The target was a STAS domain-containing protein from Paenibacillus.

Target sequence: MGKFILKTDATKKVIDIELEGTFTEEDGLKSIQAYKEKIIGITPADYQLKIDCRKLNVTAPEVVPLLEGCFIMFKGDGFEKVNLTLENNPVLKMQLSRLGRKAGLENLEIISV

Starting minibinder sequence: SKKDATGLTAKEKKELGLDPKGLKEAGKYAKKRIKEYKKIVKSGDKKKADAFKANLIMELKYMAQFGPEDHKKTVAKFLKEVDKIN

Folding the sequences together gives this model.
């Protein structure tokens, strides 16, 4: 089951997202809706988006289109910068890097810690 | 920038972890994950083992989509090894 936590910091202009586990399509759709509700009244172009993927599992093929849609959404929202943090997980890094590139998200940085 | 048969430049391959070093690191990761799976199976916790196996298979199948043929053959061997663990 996928878990999603979102926090905002208006002083630092940062949106922090934490992801954990394996997302079903239902988990992904609920997370997207929660994201959209949380950013009402925020100008994403003034914000950095930081996503903690250290506990995130590789996305199953049937859910990958939804994950790609998230990257497209972030591109459209126009964040100043998007940072993804991983543990040493080269397979997840390949997946996220490829989907971010395919979505045209040029301000994406993926860091392994 | 010069592209190879994958349609990717050397820089793009490195960014995606598809360069020789990145593929070597992915192989090491796969071996580590298979060792972890074996330990969970030995523990007798079937629910945990089934969940771990499912995720490990997804990881290996994703790895098999990219890279040179020798890498794909190695990943195919890993998939067979995981399937035989019970």
């Amino acid at each position: 089951m996928g878990k999603f936590i979102l926090k905002t910091d208006a002083t630092k202009k940062v949106i922090d997202i934490e992801l954990e586990g394996t997302f079903t399509e239902e988990d992904g759709l609920k997370s997207i809706q929660a994201y959209k509700e949380k950013i009402i009244g925020i100008t994403p172009a003034d914000y950095q988006l930081k996503i903690d993927c250290r506990k995130l599992n590789v996305t199953a093929p049937e859910v990958v289109p939804l994950l790609e849609g998230c990257f497209i959404m972030f591109k459209g929202d126009g964040f100043e910068k998007v940072n993804l943090t991983l543990e040493n997980n080269p397979v997840l890094k390949m997946q996220l890097s490829r989907l971010g590139r395919k979505a045209g998200l040029e301000n994406l940085e993926i860091i392994s810690v | 920038s010069k592209k190879d048969a994958t349609g990717l430049t050397a820089k793009e391959k490195k960014e995606l972890g598809l360069d020789p070093k990145g593929l070597k690191e992915a192989g090491k990761y796969a071996k580590k994950r298979i060792k972890e799976y074996k330990k969970i199976v030995k523990s007798g916790d079937k629910k945990k083992a089934d969940a771990f196996k499912a995720n490990l298979i997804m990881e290996l199948k994703y790895m098999a989509q990219f890279g040179p043929e020798d890498h794909k053959k190695t990943v195919a061997k890993f998939l067979k090894e995981v399937d035989k663990i019970n």

All structures and binding outcomes described here were predicted by computation, and none was measured.

## Round 1: position 63

Mutating the binder from M to Q at position 63 was predicted to leave binding essentially unchanged. Both side chains reached from helix 3 to target V91, and binder M58 added a contact with target V58. A flexible polar residue appeared acceptable here, but the starting design remained the parent sequence.

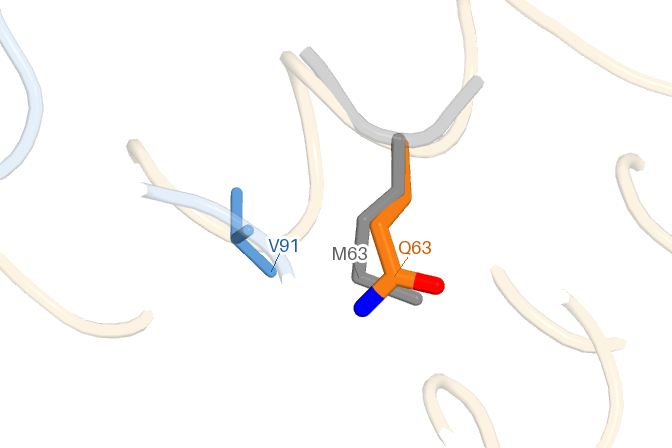
M to Q at position 63 beside target V91, with the old side chain in gray, the new one in orange and the target in blue. Each close-up shows one of several predicted models, with close polar atoms joined by dashes; only those that persist from model to model count as bonds in the text.

## Round 2: position 29

Y to K at position 29 was predicted to diminish binding sharply and was rejected. In the parent sequence, this helix 2 tyrosine hydrogen-bonded to target N89 and lay against N89, P90 and V91. The variant could not be placed reliably on the target, so its contacts were unknown. A flexible, charged lysine probably made a poor substitute for the ring on this largely nonpolar patch.

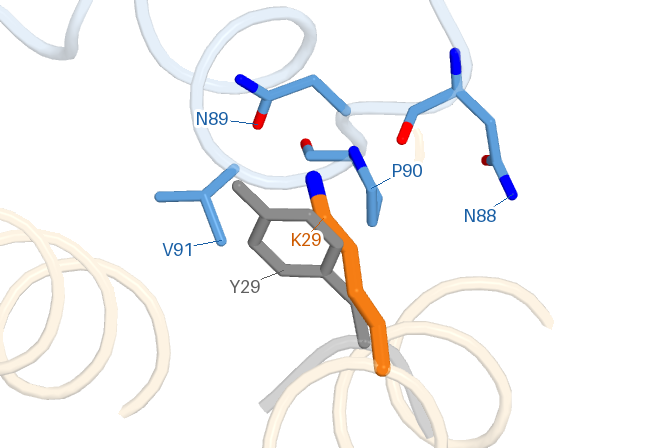
Y to K at position 29, with the variant overlaid on the parent's pose near target N88, N89, P90 and V91.

## Round 3: position 17

Predicted binding held steady with G to S at position 17, which was not kept. The loop glycine only grazed target M94, and serine made similarly marginal contact with target K93 and M94.

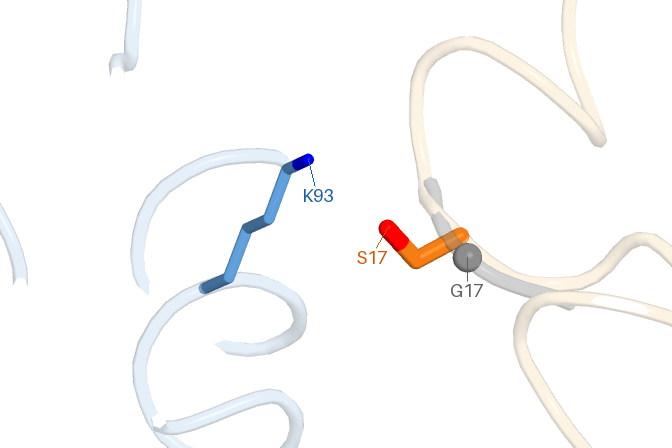
G to S at position 17, shown with target K93.

## Round 4: position 26

A to I at position 26 made no appreciable difference to predicted binding, and the parent sequence stood. Alanine in helix 2 had scarcely reached target P90 and M94. Isoleucine settled against P90 alone, apparently too little added burial to matter.

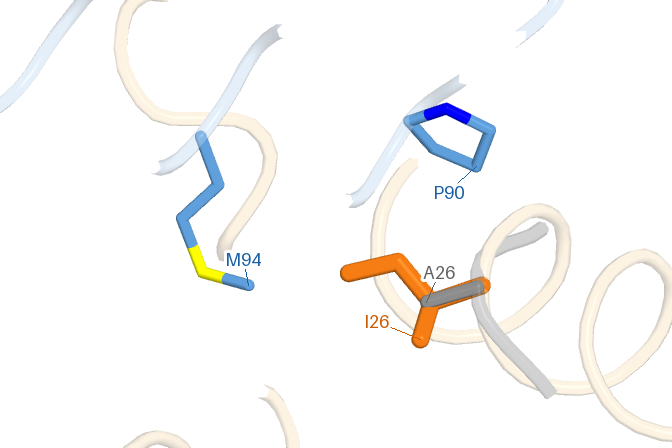
A to I at position 26, near target P90 and M94.

## Round 5: position 16

L to D at position 16 was predicted to boost binding and entered the parent sequence. Leucine in helix 1 had rested against target S97 and R98. Aspartate kept the R98 contact, hydrogen-bonded to S97 and formed a salt bridge with target R101, while the backbone of binder E15 gained a hydrogen bond to S97. A carboxylate probably suited this polar, positively charged stretch of target helix better than a hydrocarbon did.

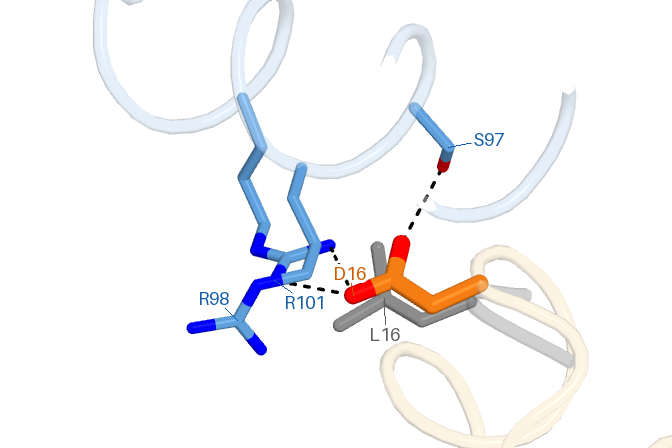
L to D at position 16, with target S97, R98 and R101.

## Round 6: position 58

A predicted boost in binding followed M to L at position 58, and the mutation was carried forward. Both residues contacted target A60 from helix 3, so the contacts did not explain the gain. Leucine has fewer rotatable bonds and may have given up less freedom on meeting the target loop.

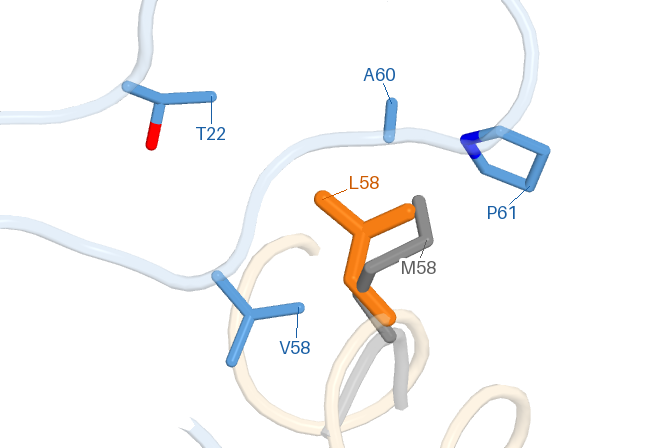
M to L at position 58, with target T22, V58, A60 and P61.

## Round 7: position 29

Y to F at position 29 was neutral for predicted binding, and tyrosine was retained. Phenylalanine still covered target N89, P90 and V91 but lacked the hydrogen bond to N89. Elsewhere, binder D16 lost its packing against target R98, and binder N55 lost a hydrogen bond to target N57. The result suggested that the ring mattered more than its hydroxyl.

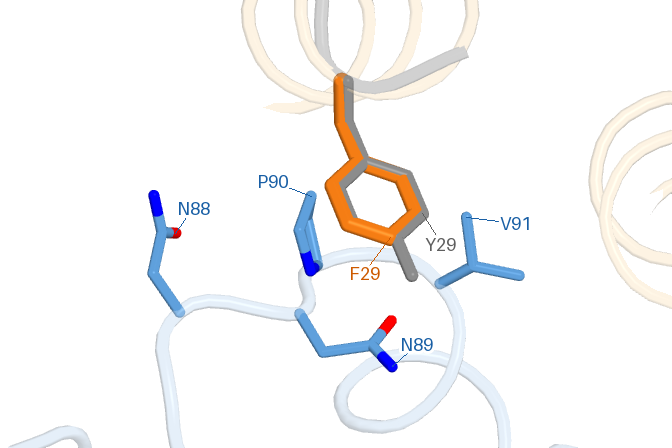
Y to F at position 29, beside target N88, N89, P90 and V91.

## Round 8: position 62

Y to R at position 62 greatly diminished predicted binding and was discarded. The helix 3 tyrosine had lain across target V91, M94 and Q95. Arginine kept only V91 among these and hydrogen-bonded to the backbone of target T59. Binder L58 gained contact with target V58, but binder Y29 and N55 lost their hydrogen bonds to target N89 and N57. The new contacts apparently could not replace an aromatic ring against the target helix.

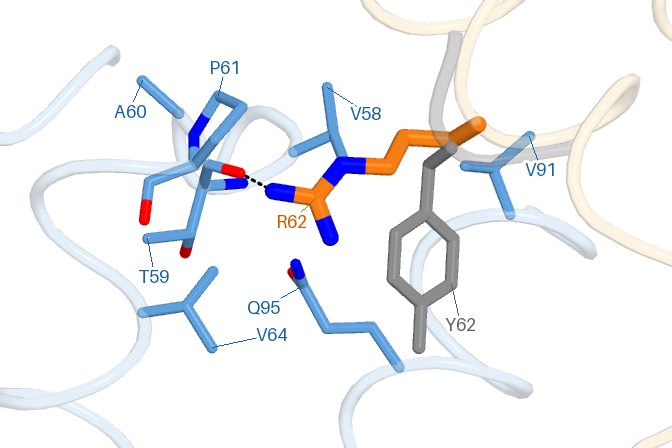
Y to R at position 62, among target residues including V58, T59, V91 and Q95.

## Round 9: position 16

The reversion of D to L at position 16 was predicted to diminish binding, so aspartate stayed. Leucine touched target S97, R98 and R101 but could form neither the hydrogen bond to S97 nor the salt bridge to R101. Binder E12 gained a salt bridge with R101, which seemingly did not make up for the loss.

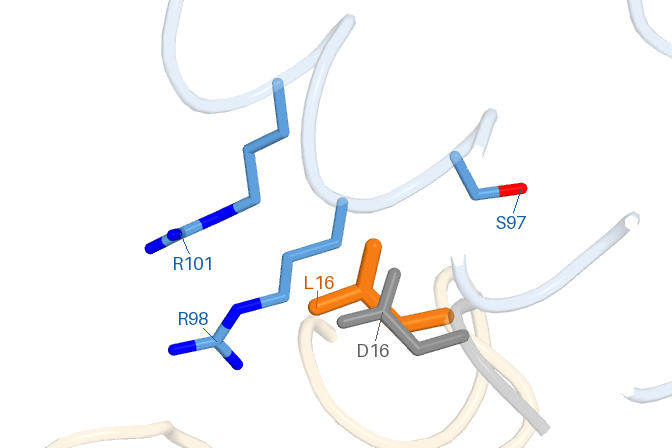
D to L at position 16, next to target S97, R98 and R101.

## Round 10: position 66

With F to D at position 66, predicted binding stayed about level and the parent sequence was unchanged. This loop residue exchanged packing against target R98 for a salt bridge with it. Binder E12 also paired with target R101, and binder D16 and L58 gained contacts with target M94 and V58, respectively. However, binder L18 and Y62 lost contact with M94, and Y62 with target Q95. The gains and losses may have cancelled.

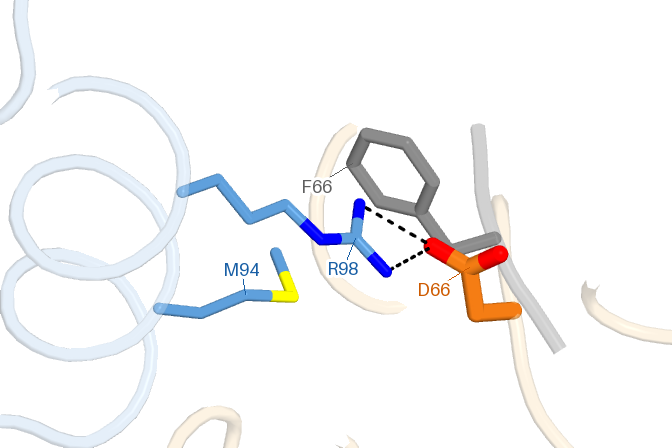
F to D at position 66, with target M94 and R98.

## Round 11: position 63

M to I at position 63 diminished predicted binding and was not adopted. Either residue contacted target V91. Target R101 gained a salt bridge with binder E12 and lost one with binder E15, while binder A26 gained contact with target M94. These shifts offered no clear explanation. Since unbranched glutamine had been tolerated, the β-branched isoleucine may have fitted this helical site poorly.

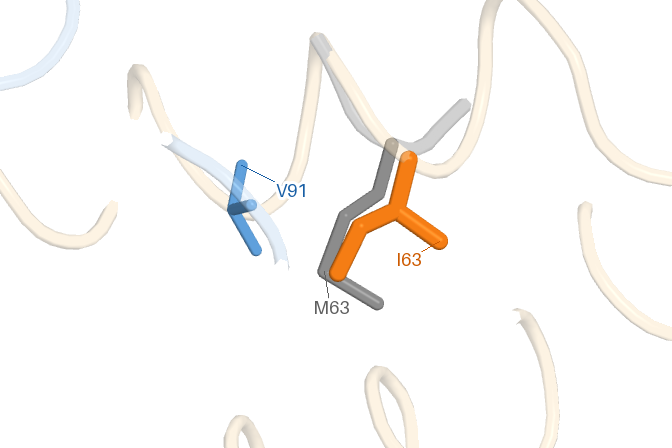
M to I at position 63, beside target V91.

## Round 12: position 29

Binding was predicted to diminish with Y to L at position 29, so tyrosine again remained. Leucine contacted only target P90, giving up N89 and V91. Binder A26 gained contact with P90, and binder N55 lost its hydrogen bond to target N57. Taken with the lysine and phenylalanine variants, this suggested that the site favored a broad aromatic face and that hydrophobicity alone was insufficient.

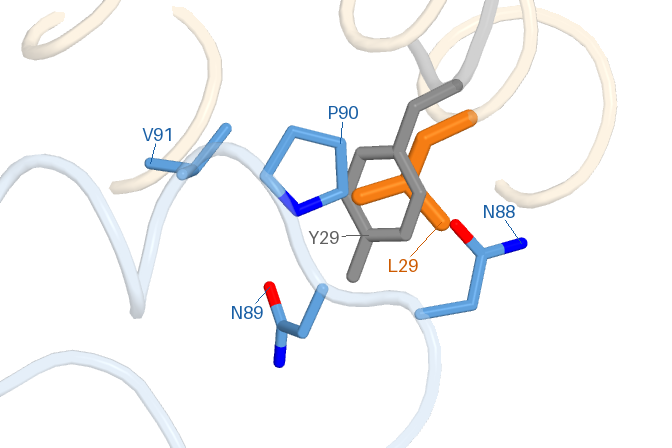
Y to L at position 29, near target N88, N89, P90 and V91.

## Round 13: position 26

A to L at position 26 was predicted to boost binding and joined the parent sequence. Where alanine had just brushed target P90, leucine nestled against P90, V91 and M94. The gain came although binder N55 lost its hydrogen bond to target N57 and binder M63 lost contact with V91. Leucine branches farther from the backbone than isoleucine, which may have let it fill this nonpolar patch more fully.

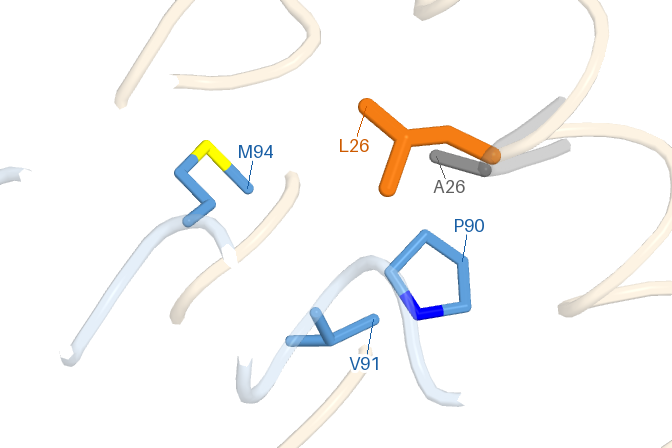
A to L at position 26, with target P90, V91 and M94.

## Round 14: position 59

The charge reversal of E to K at position 59 diminished predicted binding and was set aside. Both side chains met target V58 and V91 from helix 3. Binder M63 regained V91, but binder Y29 lost its hydrogen bond and packing with target N89, and binder N55 lost contact with target N57. Lysine may have unsettled these neighbors, or its charge may have been unfavorable near a target surface already bearing basic residues.

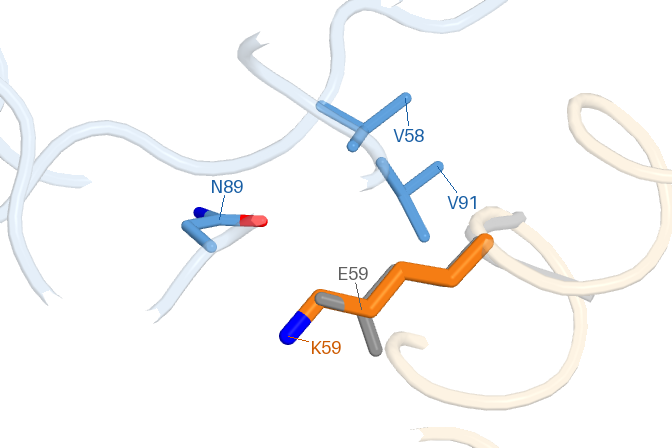
E to K at position 59, near target V58, N89 and V91.

## Round 15: position 16

D to A at position 16 was predicted to diminish binding severely, and aspartate was kept. In the parent sequence it hydrogen-bonded to target S97 and formed salt bridges with target R98 and R101, whereas alanine only skimmed target M94 and S97. Binder L26 also lost M94, although binder M63 regained target V91. Alanine probably fared so poorly because it supplied neither the polar interactions of aspartate nor the bulk of leucine.

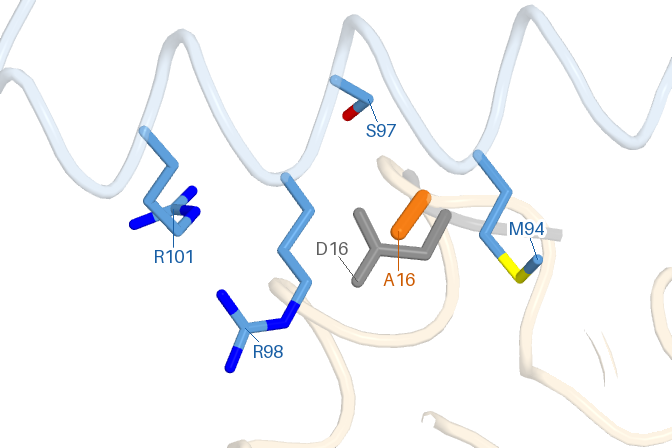
D to A at position 16, with target M94, S97, R98 and R101.

## Round 16: position 66

F to E at position 66 diminished predicted binding and was not retained. Phenylalanine had leaned on both target M94 and R98 in this parent sequence. Glutamate formed a salt bridge with R98 but left M94, while binder M63 regained target V91. The lost nonpolar contact may have outweighed the ion pair. Aspartate had been tolerated in an earlier parent whose F66 lacked the M94 contact, so the difference could reflect either the background or side-chain length.

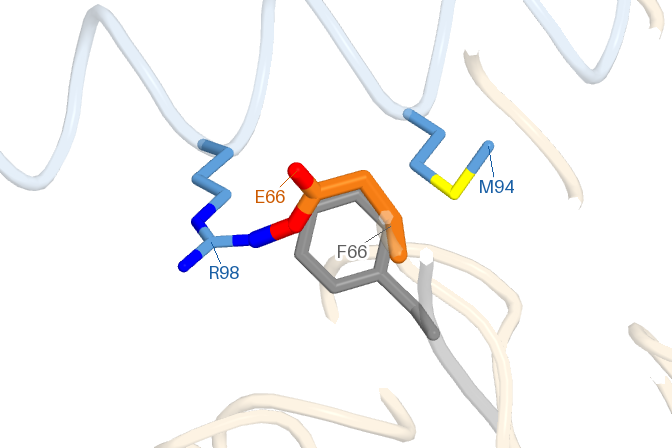
F to E at position 66, beside target M94 and R98.

## Final design and target preferences

The best design combined L to D at position 16, A to L at position 26 and M to L at position 58. It was predicted to bind far better than the starting design, with a confidently modelled interface.

Final sequence: SKKDATGLTAKEKKEDGLDPKGLKELGKYAKKRIKEYKKIVKSGDKKKADAFKANLILELKYMAQFGPEDHKKTVAKFLKEVDKIN

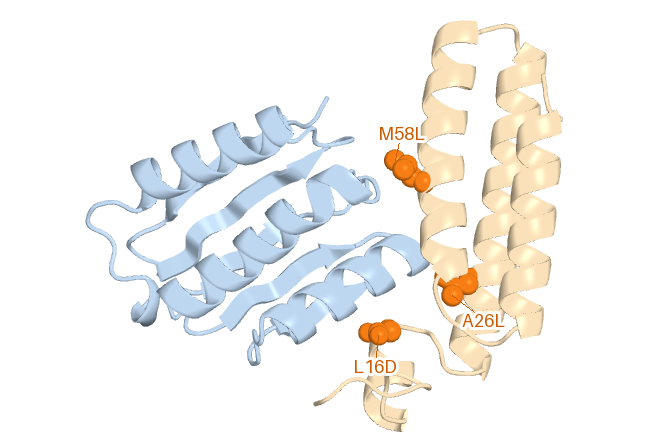
The whole final complex, with the target in pale blue, the binder in pale orange and the side chains that differ from the start as orange spheres.

The predictions favored nonpolar coverage of target P90, V91 and M94 alongside acidic residues facing target S97, R98 and R101. On the binder, the nonpolar side called for an aromatic ring at position 29 (tyrosine or phenylalanine), tyrosine at 62 and leucine at 26, with leucine at 58 against nearby target A60. The polar side was best served by aspartate at 16, accompanied in the final model by salt bridges from binder E12 and E15 to target R101. Binder F66 spanned the two regions by contacting target M94 and R98.

The predictions most strongly disfavored lysine at binder position 29, arginine at 62 and alanine at 16. They also argued against leucine at 16 or 29, lysine at 59, isoleucine at 63 and glutamate at 66. An added salt bridge was not sufficient in itself: an acid improved predicted binding at position 16, where it also made a hydrogen bond, but gave no benefit in place of the ring at position 66.